# Fitting a nanobody to a helical face of ORF41

The surface of ORF41 that this nanobody covers is built mainly from helices, with a short strand near the end of the chain. It mixes exposed hydrophobic side chains with a run of acidic ones, and the strand offers backbone groups for hydrogen bonding.

Target sequence: MEFPGADKVIVLDTAVGGGKMKHLALRKPMPGDLRGLKLLDVIQMDAGAVANLVPRIALNGFTAQHFYQLEPADLLEVMTEVATFFTKEQLPTQ

Starting nanobody: DVQLQASGGGSVQAGGSLRLSCVASQNISDFLVMGWYRQVPGSQRERVALIFEEAPYAAGSVEGRFTISRDNAKNSIYLQMNNLKPEDSAVYYCRALMLVDYWGQGTQVTVSS

Predicted structure:
């Protein structure tokens, strides 16, 4: 599956949108995508904040309605990946 | 710096079990989410199981076979892997997230048919 321009692609365990949406393809957020949102709410995995942000950065037509259909395991994964756009990654040191 | 040390991988025949451990260099109660991911060469890294507080969430492909758990006293999370299949062969990485997204070095799991 190819999603040009996506920085992250999440494969859901349980499709949403009546079975039609199995993927969430996200581009990197820009400052304008956060207008009206608190960054700390996104980093702390506030579901309402993430539900508002996701459609702004989704490349494959993923909506807030799809977000509210996510099963708990998929929800946690989506919120984790969205939050990590705003965190530094630290790889292991030897 | 936080260090995550993954261990417990190895070779096992199909139907066998392994237990992976990930030891953190700091108190694991500080992390928002911890978990295990796996990757085979040429594929994207995939979620295996996440734990938020004490609540475990396994990926559908391993549900009922793999269990994530945590032991705050030992600063560790574990992945109990039962009824292993050849398609479970991968490098398994632990992850810990708070304001920084920490990854372990990985531990190889090889399941022969």
């Amino acid at each position: 599956m190819e999603f040009p321009g996506a920085d992250k692609v999440i494969v859901l365990d349980t499709a949403v949108g009546g079975g039609k949406m199995k993927h969430l393809a996200l581009r990197k957020p820009m400052p304008g995508d956060l207008r009206g949102l608190k960054l700390l709410d996104v980093i702390q995995m506030d579901a309402g904040a993430v539900a508002n942000l996701v459609p702004r950065i989704a490349l494959n037509g993923f909506t807030a309605q799809h977000f509210y259909q996510l099963e708990p395991a998929d929800l946690l994964e989506v919120m984790t990946e969205v939050a990590t756009f705003f965190t530094k990654e630290q790889l292991p040191t030897q | 710096d936080v260090q995550l040390q993954a261990s417990g991988g190895g070779s096992v025949q199909a139907g066998g079990s392994l237990r992976l451990s990930c030891v953190a260099s700091q108190n694991i109660s500080d992390f928002l989410v911890m978990g295990w991911y796996r990757q085979v060469p040429g594929s994207q890294r995939e979620r295996v199981a996440l734990i938020f507080e004490e609540a475990p969430y396994a990926a559908g492909s391993v549900e009922g076979r793999f269990t994530i758990s945590r032991d705050n006293a030992k600063n560790s999370i574990y992945l109990q892997m039962n009824n292993l299949k050849p398609e479970d062969s991968a490098v398994y990485y632990c992850r810990a997230l708070m304001l920084v997204d920490y990854w372990g070095q990985g531990t190889q799991v090889t399941v022969s048919s």

All structures and binding effects here are inferred by computation, not observed in experiments. Residues are numbered sequentially along each chain, without an antibody numbering scheme.

In the starting model, the binder's CDR1 rests on target Gln44 and Met45, and CDR2 covers the helix around target Leu76. Framework Arg47 forms salt bridges with target Asp13, Asp74 and Glu77, while CDR3 and the framework after it follow the target's strand. Each design is compared with the reference, the best design so far, which begins as the starting nanobody.

## L32F + V100A

L32F + V100A is predicted to weaken binding. In CDR1, Leu32 lies against target Gln44 and Met45, whereas phenylalanine keeps only Gln44. In CDR3, Val100 grazes the target, and alanine settles against its Gln90. The binder's Val2 also loses a backbone hydrogen bond to that glutamine. Since the replacements come together, neither can be blamed alone.

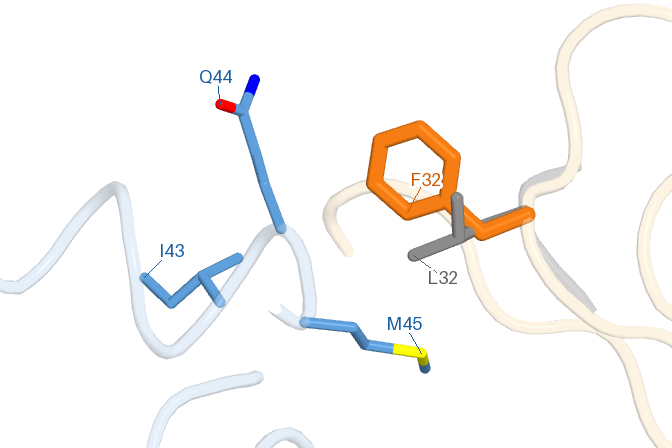
L32F near target Ile43, Gln44 and Met45, with the old side chain in gray, the new one in orange and target residues in blue. Here and below, any dashes link polar atoms that lie close in one sampled model; the text goes by what most predictions agree on, which may be fewer bonds.

## L50F

One would expect the L50F variant to bind more weakly than the reference. Leu50, in CDR2, sits against target Leu76 and Glu77. The ring keeps Leu76 but trades Glu77 for Ala73, and binder Tyr37 gains a hydrogen bond to Glu77. The larger, flatter side chain probably fits this part of the helix less well.

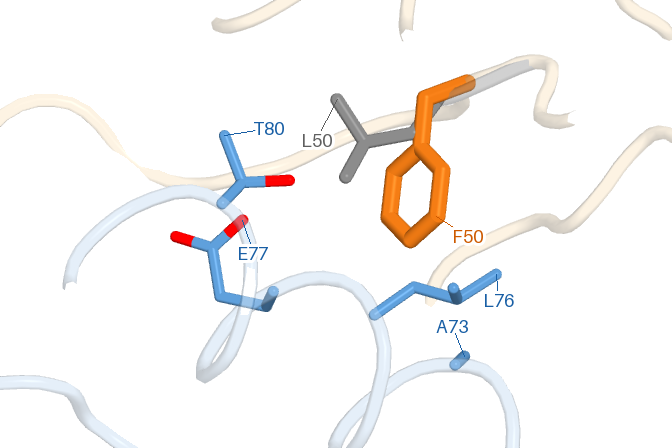
L50F beside target Ala73, Leu76, Glu77 and Thr80.

## L32S

The L32S variant is likely to bind about as well as the reference. Serine gives up leucine's packing on target Gln44 and only brushes Met45, while binder Arg95 gains a hydrogen bond to target Thr84. Hydrophobic bulk at position 32 appears dispensable.

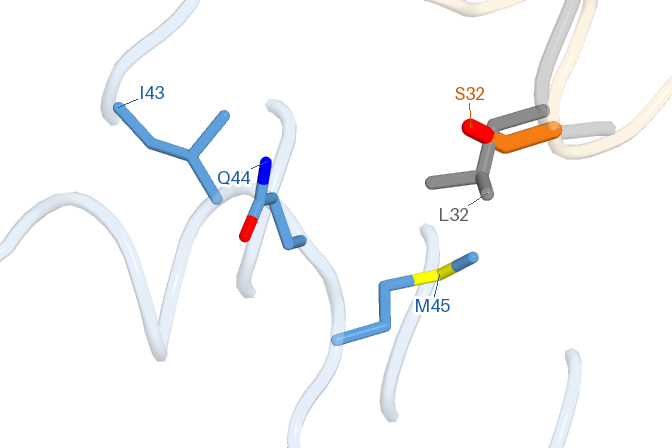
L32S beside target Ile43, Gln44 and Met45.

## R95K

For R95K, predicted affinity is far lower than the reference's. Arg95, in CDR3, forms a salt bridge with target Glu81, but with lysine the complex cannot be modelled reliably. Lysine retains the positive charge, so arginine's longer reach and its flat guanidinium group, which can donate several hydrogen bonds, may be what matters.

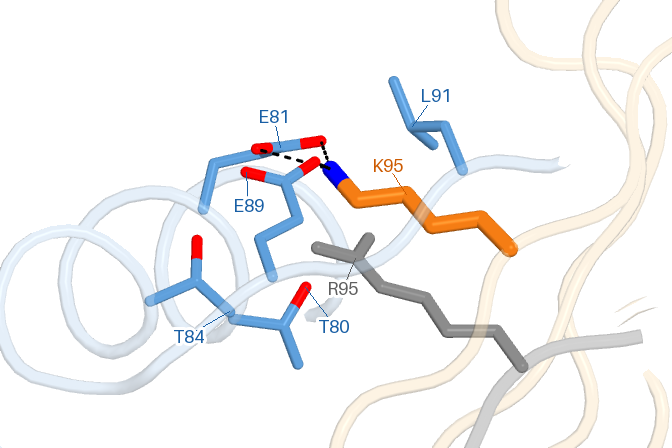
R95K with target Thr80, Glu81, Thr84, Glu89 and Leu91.

## R95P

R95P is predicted to weaken binding severely, and again no dependable binding arrangement emerges. Proline cannot reproduce the salt bridge to target Glu81. It also restricts the backbone and lacks an amide hydrogen, which could disturb the base of CDR3.

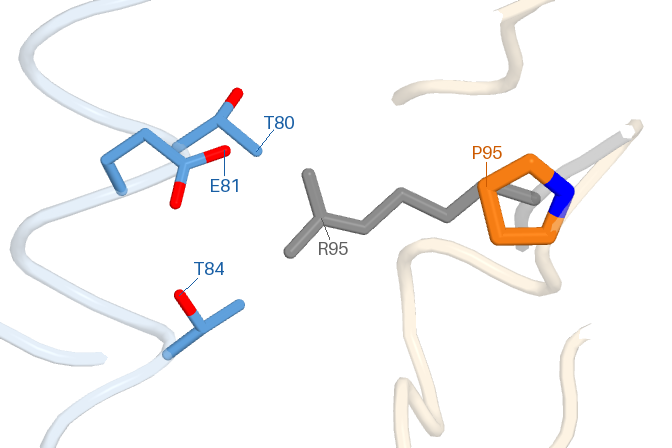
R95P, laid onto the earlier design's pose, near target Thr80, Glu81 and Thr84.

## L32M + D101V

One would expect L32M + D101V to bind much more weakly than the reference. Leu32 contacts target Gln44 and Met45. Asp101, in CDR3, rests on target Thr84 and makes backbone hydrogen bonds with Lys88 and Gln90, despite sitting near the like-charged Glu89. The variant's placement is too uncertain to read new contacts. The tolerance of serine at 32 casts suspicion on D101V, though this pair cannot settle it.

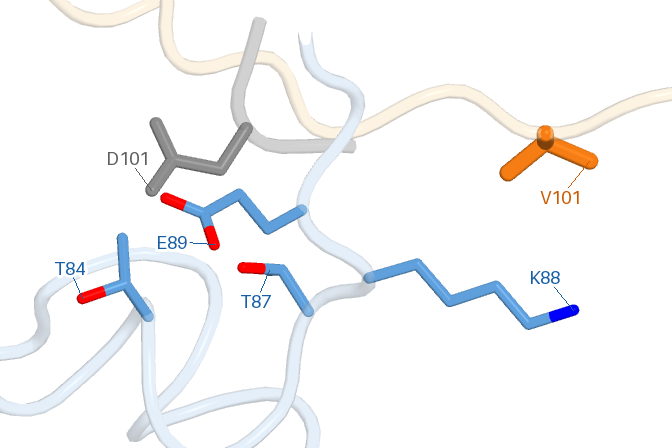
D101V, laid onto the earlier design's pose, near target Thr84, Thr87, Lys88 and Glu89.

## R95K + D101N

The R95K + D101N variant is likely to bind far less tightly than the reference, and it too has no trustworthy modelled position. Asparagine removes the negative charge near target Glu89 while keeping aspartate's shape, but that does not make up for replacing the arginine that pairs with Glu81. R95K is damaging alone, so we learn little about D101N.

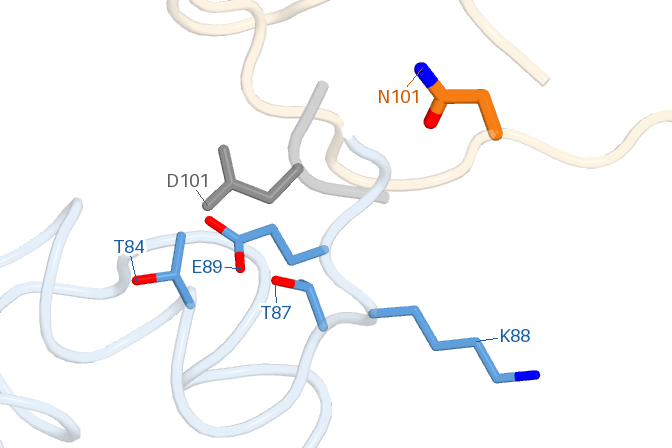
D101N, laid onto the earlier design's pose, near target Thr84, Thr87, Lys88 and Glu89.

## L50I

With L50I, predicted affinity falls below that of the reference. Isoleucine holds on to target Leu76 but loses Glu77, and binder Asp101 slips off target Thr84. Isoleucine matches leucine in size but branches closer to the backbone. Together with L50F, this suggests that shape matters here as well as hydrophobicity.

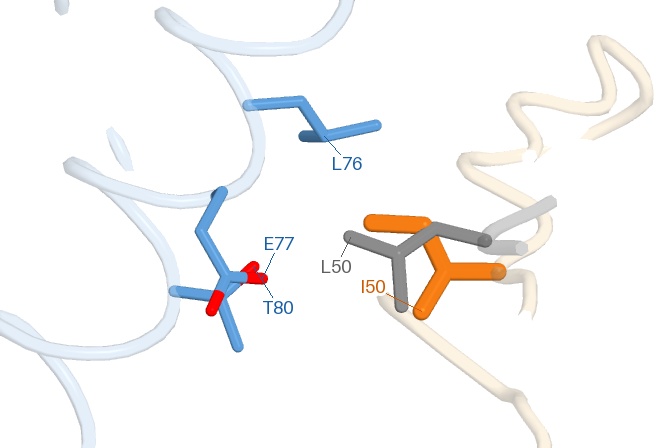
L50I beside target Leu76, Glu77 and Thr80.

## Y57S

Y57S is predicted to leave binding essentially unchanged. The CDR2 tyrosine spreads across target Pro72, Ala73 and Leu76, while serine reaches only Ala73. The ring apparently contributes less than its footprint suggests. The reference keeps Tyr57.

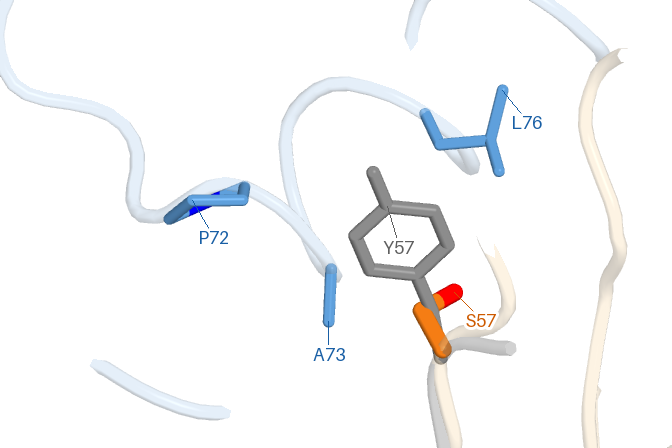
Y57S beside target Pro72, Ala73 and Leu76.

## L32K

One would expect the L32K variant to bind about as tightly as the reference. Lysine's carbon chain preserves leucine's contacts with target Gln44 and Met45, and its amino group adds a hydrogen bond to the Gln44 backbone. Such a bond may gain little if it merely replaces one to water.

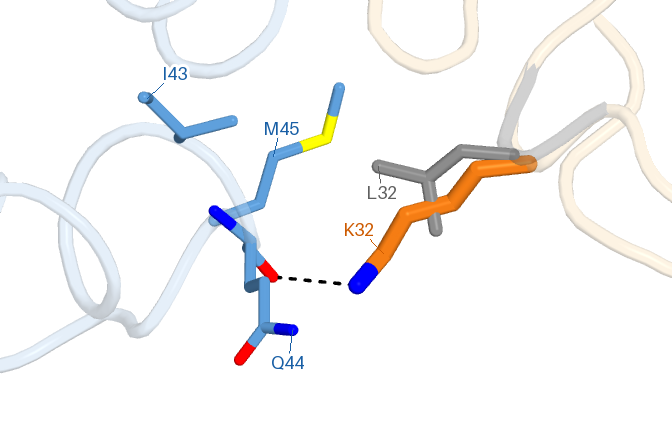
L32K beside target Ile43, Gln44 and Met45.

## L32R

The L32R variant is also likely to bind much as the reference does. Arginine donates a hydrogen bond to the backbone of target Gln44 but gives up leucine's packing. Small and long polar side chains both seem acceptable here, without offering an advantage, and Leu32 stays.

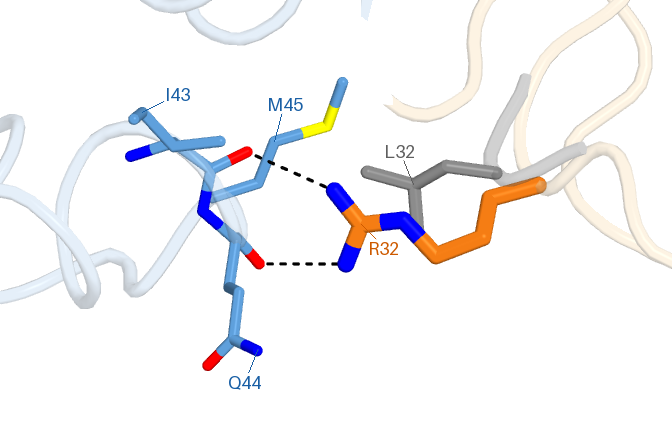
L32R beside target Ile43, Gln44 and Met45.

## L99F

For L99F, predicted affinity is higher than the reference's. Leu99, in CDR3, only skims target Ile43, Thr87 and Lys88. Phenylalanine packs against Leu40 and Ile43, so the ring probably buries hydrophobic surface that leucine leaves underused. This design becomes the reference.

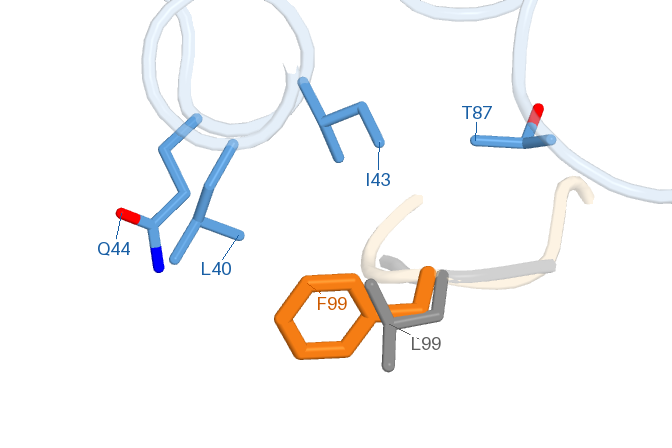
L99F among target Leu40, Ile43, Gln44 and Thr87.

## R95H

R95H is predicted to weaken binding. Histidine, shorter than arginine and mostly neutral, loses the salt bridge to target Glu81 and makes no lasting target contact. Binder Phe52 gains target Met45, and Asp101 gains a hydrogen bond to Thr87, but Trp103 loses target Leu91. These shifts apparently cannot compensate for the missing ion pair.

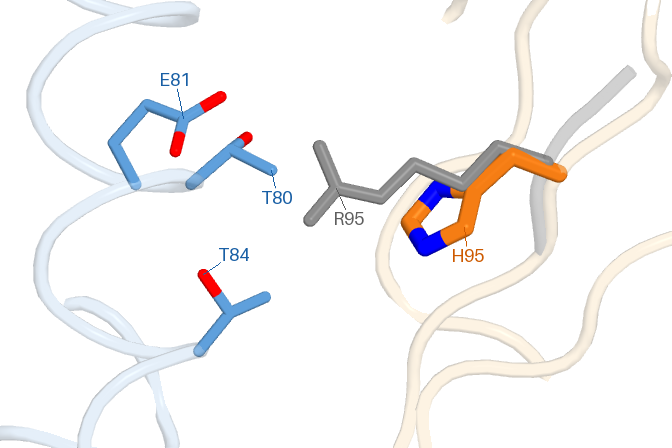
R95H near target Thr80, Glu81 and Thr84.

## F52R

One would expect the F52R variant to bind more tightly than the reference. In CDR2, Phe52 contacts target Leu76, while arginine spans both Leu76 and Met45. Binder Val33 also gains Leu76 and Leu97 gains Met45, although Leu32 loses its contacts. Arginine makes no salt bridge here, so the benefit plausibly comes from its long, flexible side chain allowing closer packing. The reference now carries F52R + L99F.

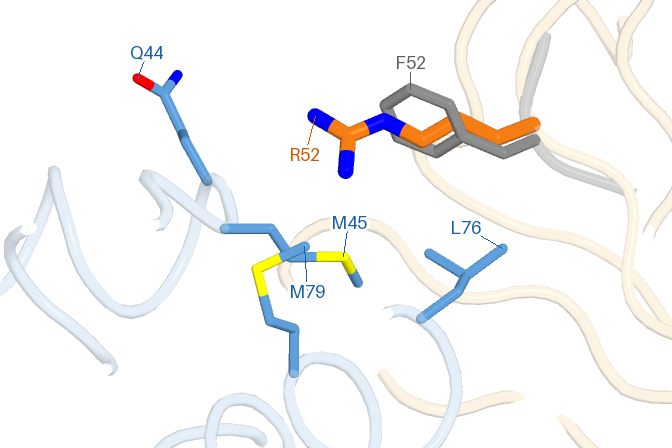
F52R among target Gln44, Met45, Leu76 and Met79.

## D101L

The D101L variant is likely to bind much less tightly than the reference. Locally, little looks amiss: leucine keeps the contact with target Thr84 and the backbone bonds to Lys88 and Gln90, and it packs against Glu89 without charge repulsion. Farther away, binder Phe99 loses target Leu40, Leu97 loses Met45 and Val33 loses Leu76. Aspartate may help hold CDR3 in shape, which would also fit the earlier pairs containing D101V and D101N.

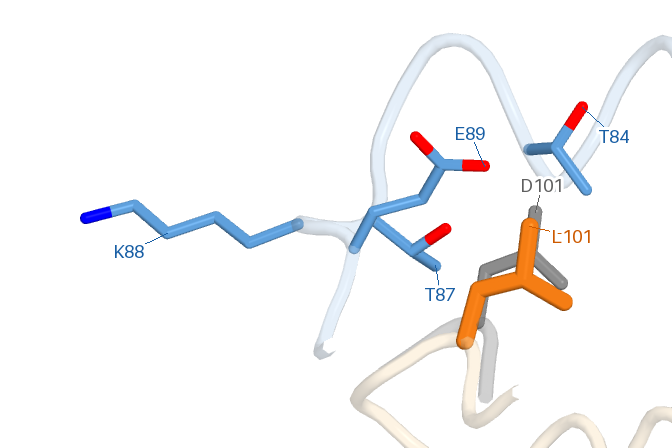
D101L beside target Thr84, Thr87, Lys88 and Glu89.

## R95T

With R95T, predicted affinity drops far below the reference's. Threonine is short and uncharged, and has no stable contact with the target. Binder Arg47 takes over target Glu81 but abandons Asp13 and Asp74, while binder Arg45 pairs with target Glu89. The rearranged salt bridges seem a poor substitute for the original network.

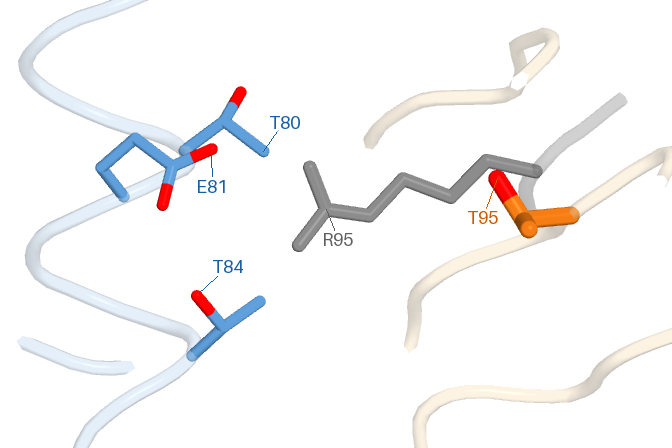
R95T near target Thr80, Glu81 and Thr84.

## M34I + E53N

M34I + E53N is predicted to strengthen binding. Neither position 34 in CDR1 nor position 53 in CDR2 touches the target consistently, before or after. Binder Arg52 gains a hydrogen bond to the backbone of target Gln44, while Val33 loses target Leu76 and Leu50 loses Glu77. The contacts do not clearly explain the gain. Altered loop support or removal of a negative charge near an acidic target could contribute, but neither replacement is tested alone. Both are carried forward.

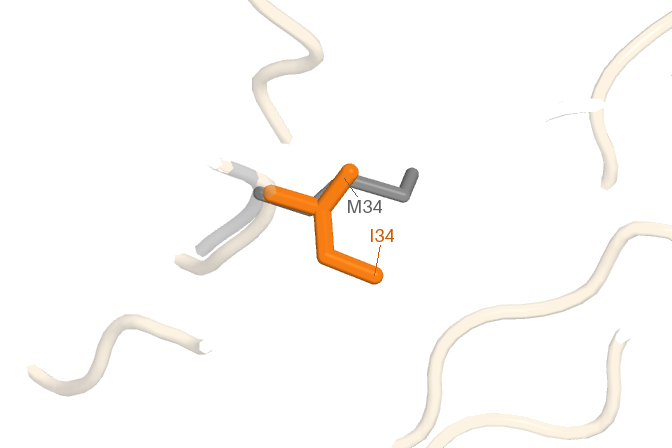
M34I, with no target residue close enough to be drawn.

## The resulting design

The best design overall combines M34I + F52R + E53N + L99F. Its interface is modelled with confidence, and it is predicted to bind far better than the starting nanobody.

Final nanobody: DVQLQASGGGSVQAGGSLRLSCVASQNISDFLVIGWYRQVPGSQRERVALIRNEAPYAAGSVEGRFTISRDNAKNSIYLQMNNLKPEDSAVYYCRALMFVDYWGQGTQVTVSS

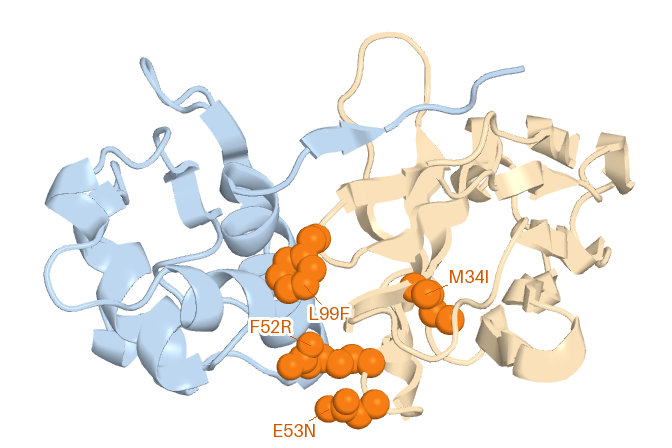
The whole final complex, with the target in pale blue, the binder in pale orange and side chains that differ from the start as orange spheres.

## What ORF41 wants from a binder

The predictions favor arginine at binder position 95, paired with target Glu81. Lysine, histidine, threonine and proline all fare worse. Binder Arg47 serves the acidic patch at target Asp13 and Asp74, though its importance is never tested directly.

On the hydrophobic surfaces, the models favor phenylalanine at binder position 99 against target Leu40 and Ile43, and arginine at 52 lying across target Met45 and Leu76. Binder position 50 prefers leucine to either phenylalanine or isoleucine. Ile34 and Asn53 are favored as a pair, apparently acting indirectly.

Along the target's strand, binder Asp101 and Trp103 supply backbone hydrogen bonds. The predictions favor keeping that aspartate despite nearby target Glu89, and avoiding leucine in its place. Binder positions 32 and 57 offer more freedom: serine, lysine and arginine are tolerated at the former and serine at the latter, with no predicted gain in affinity.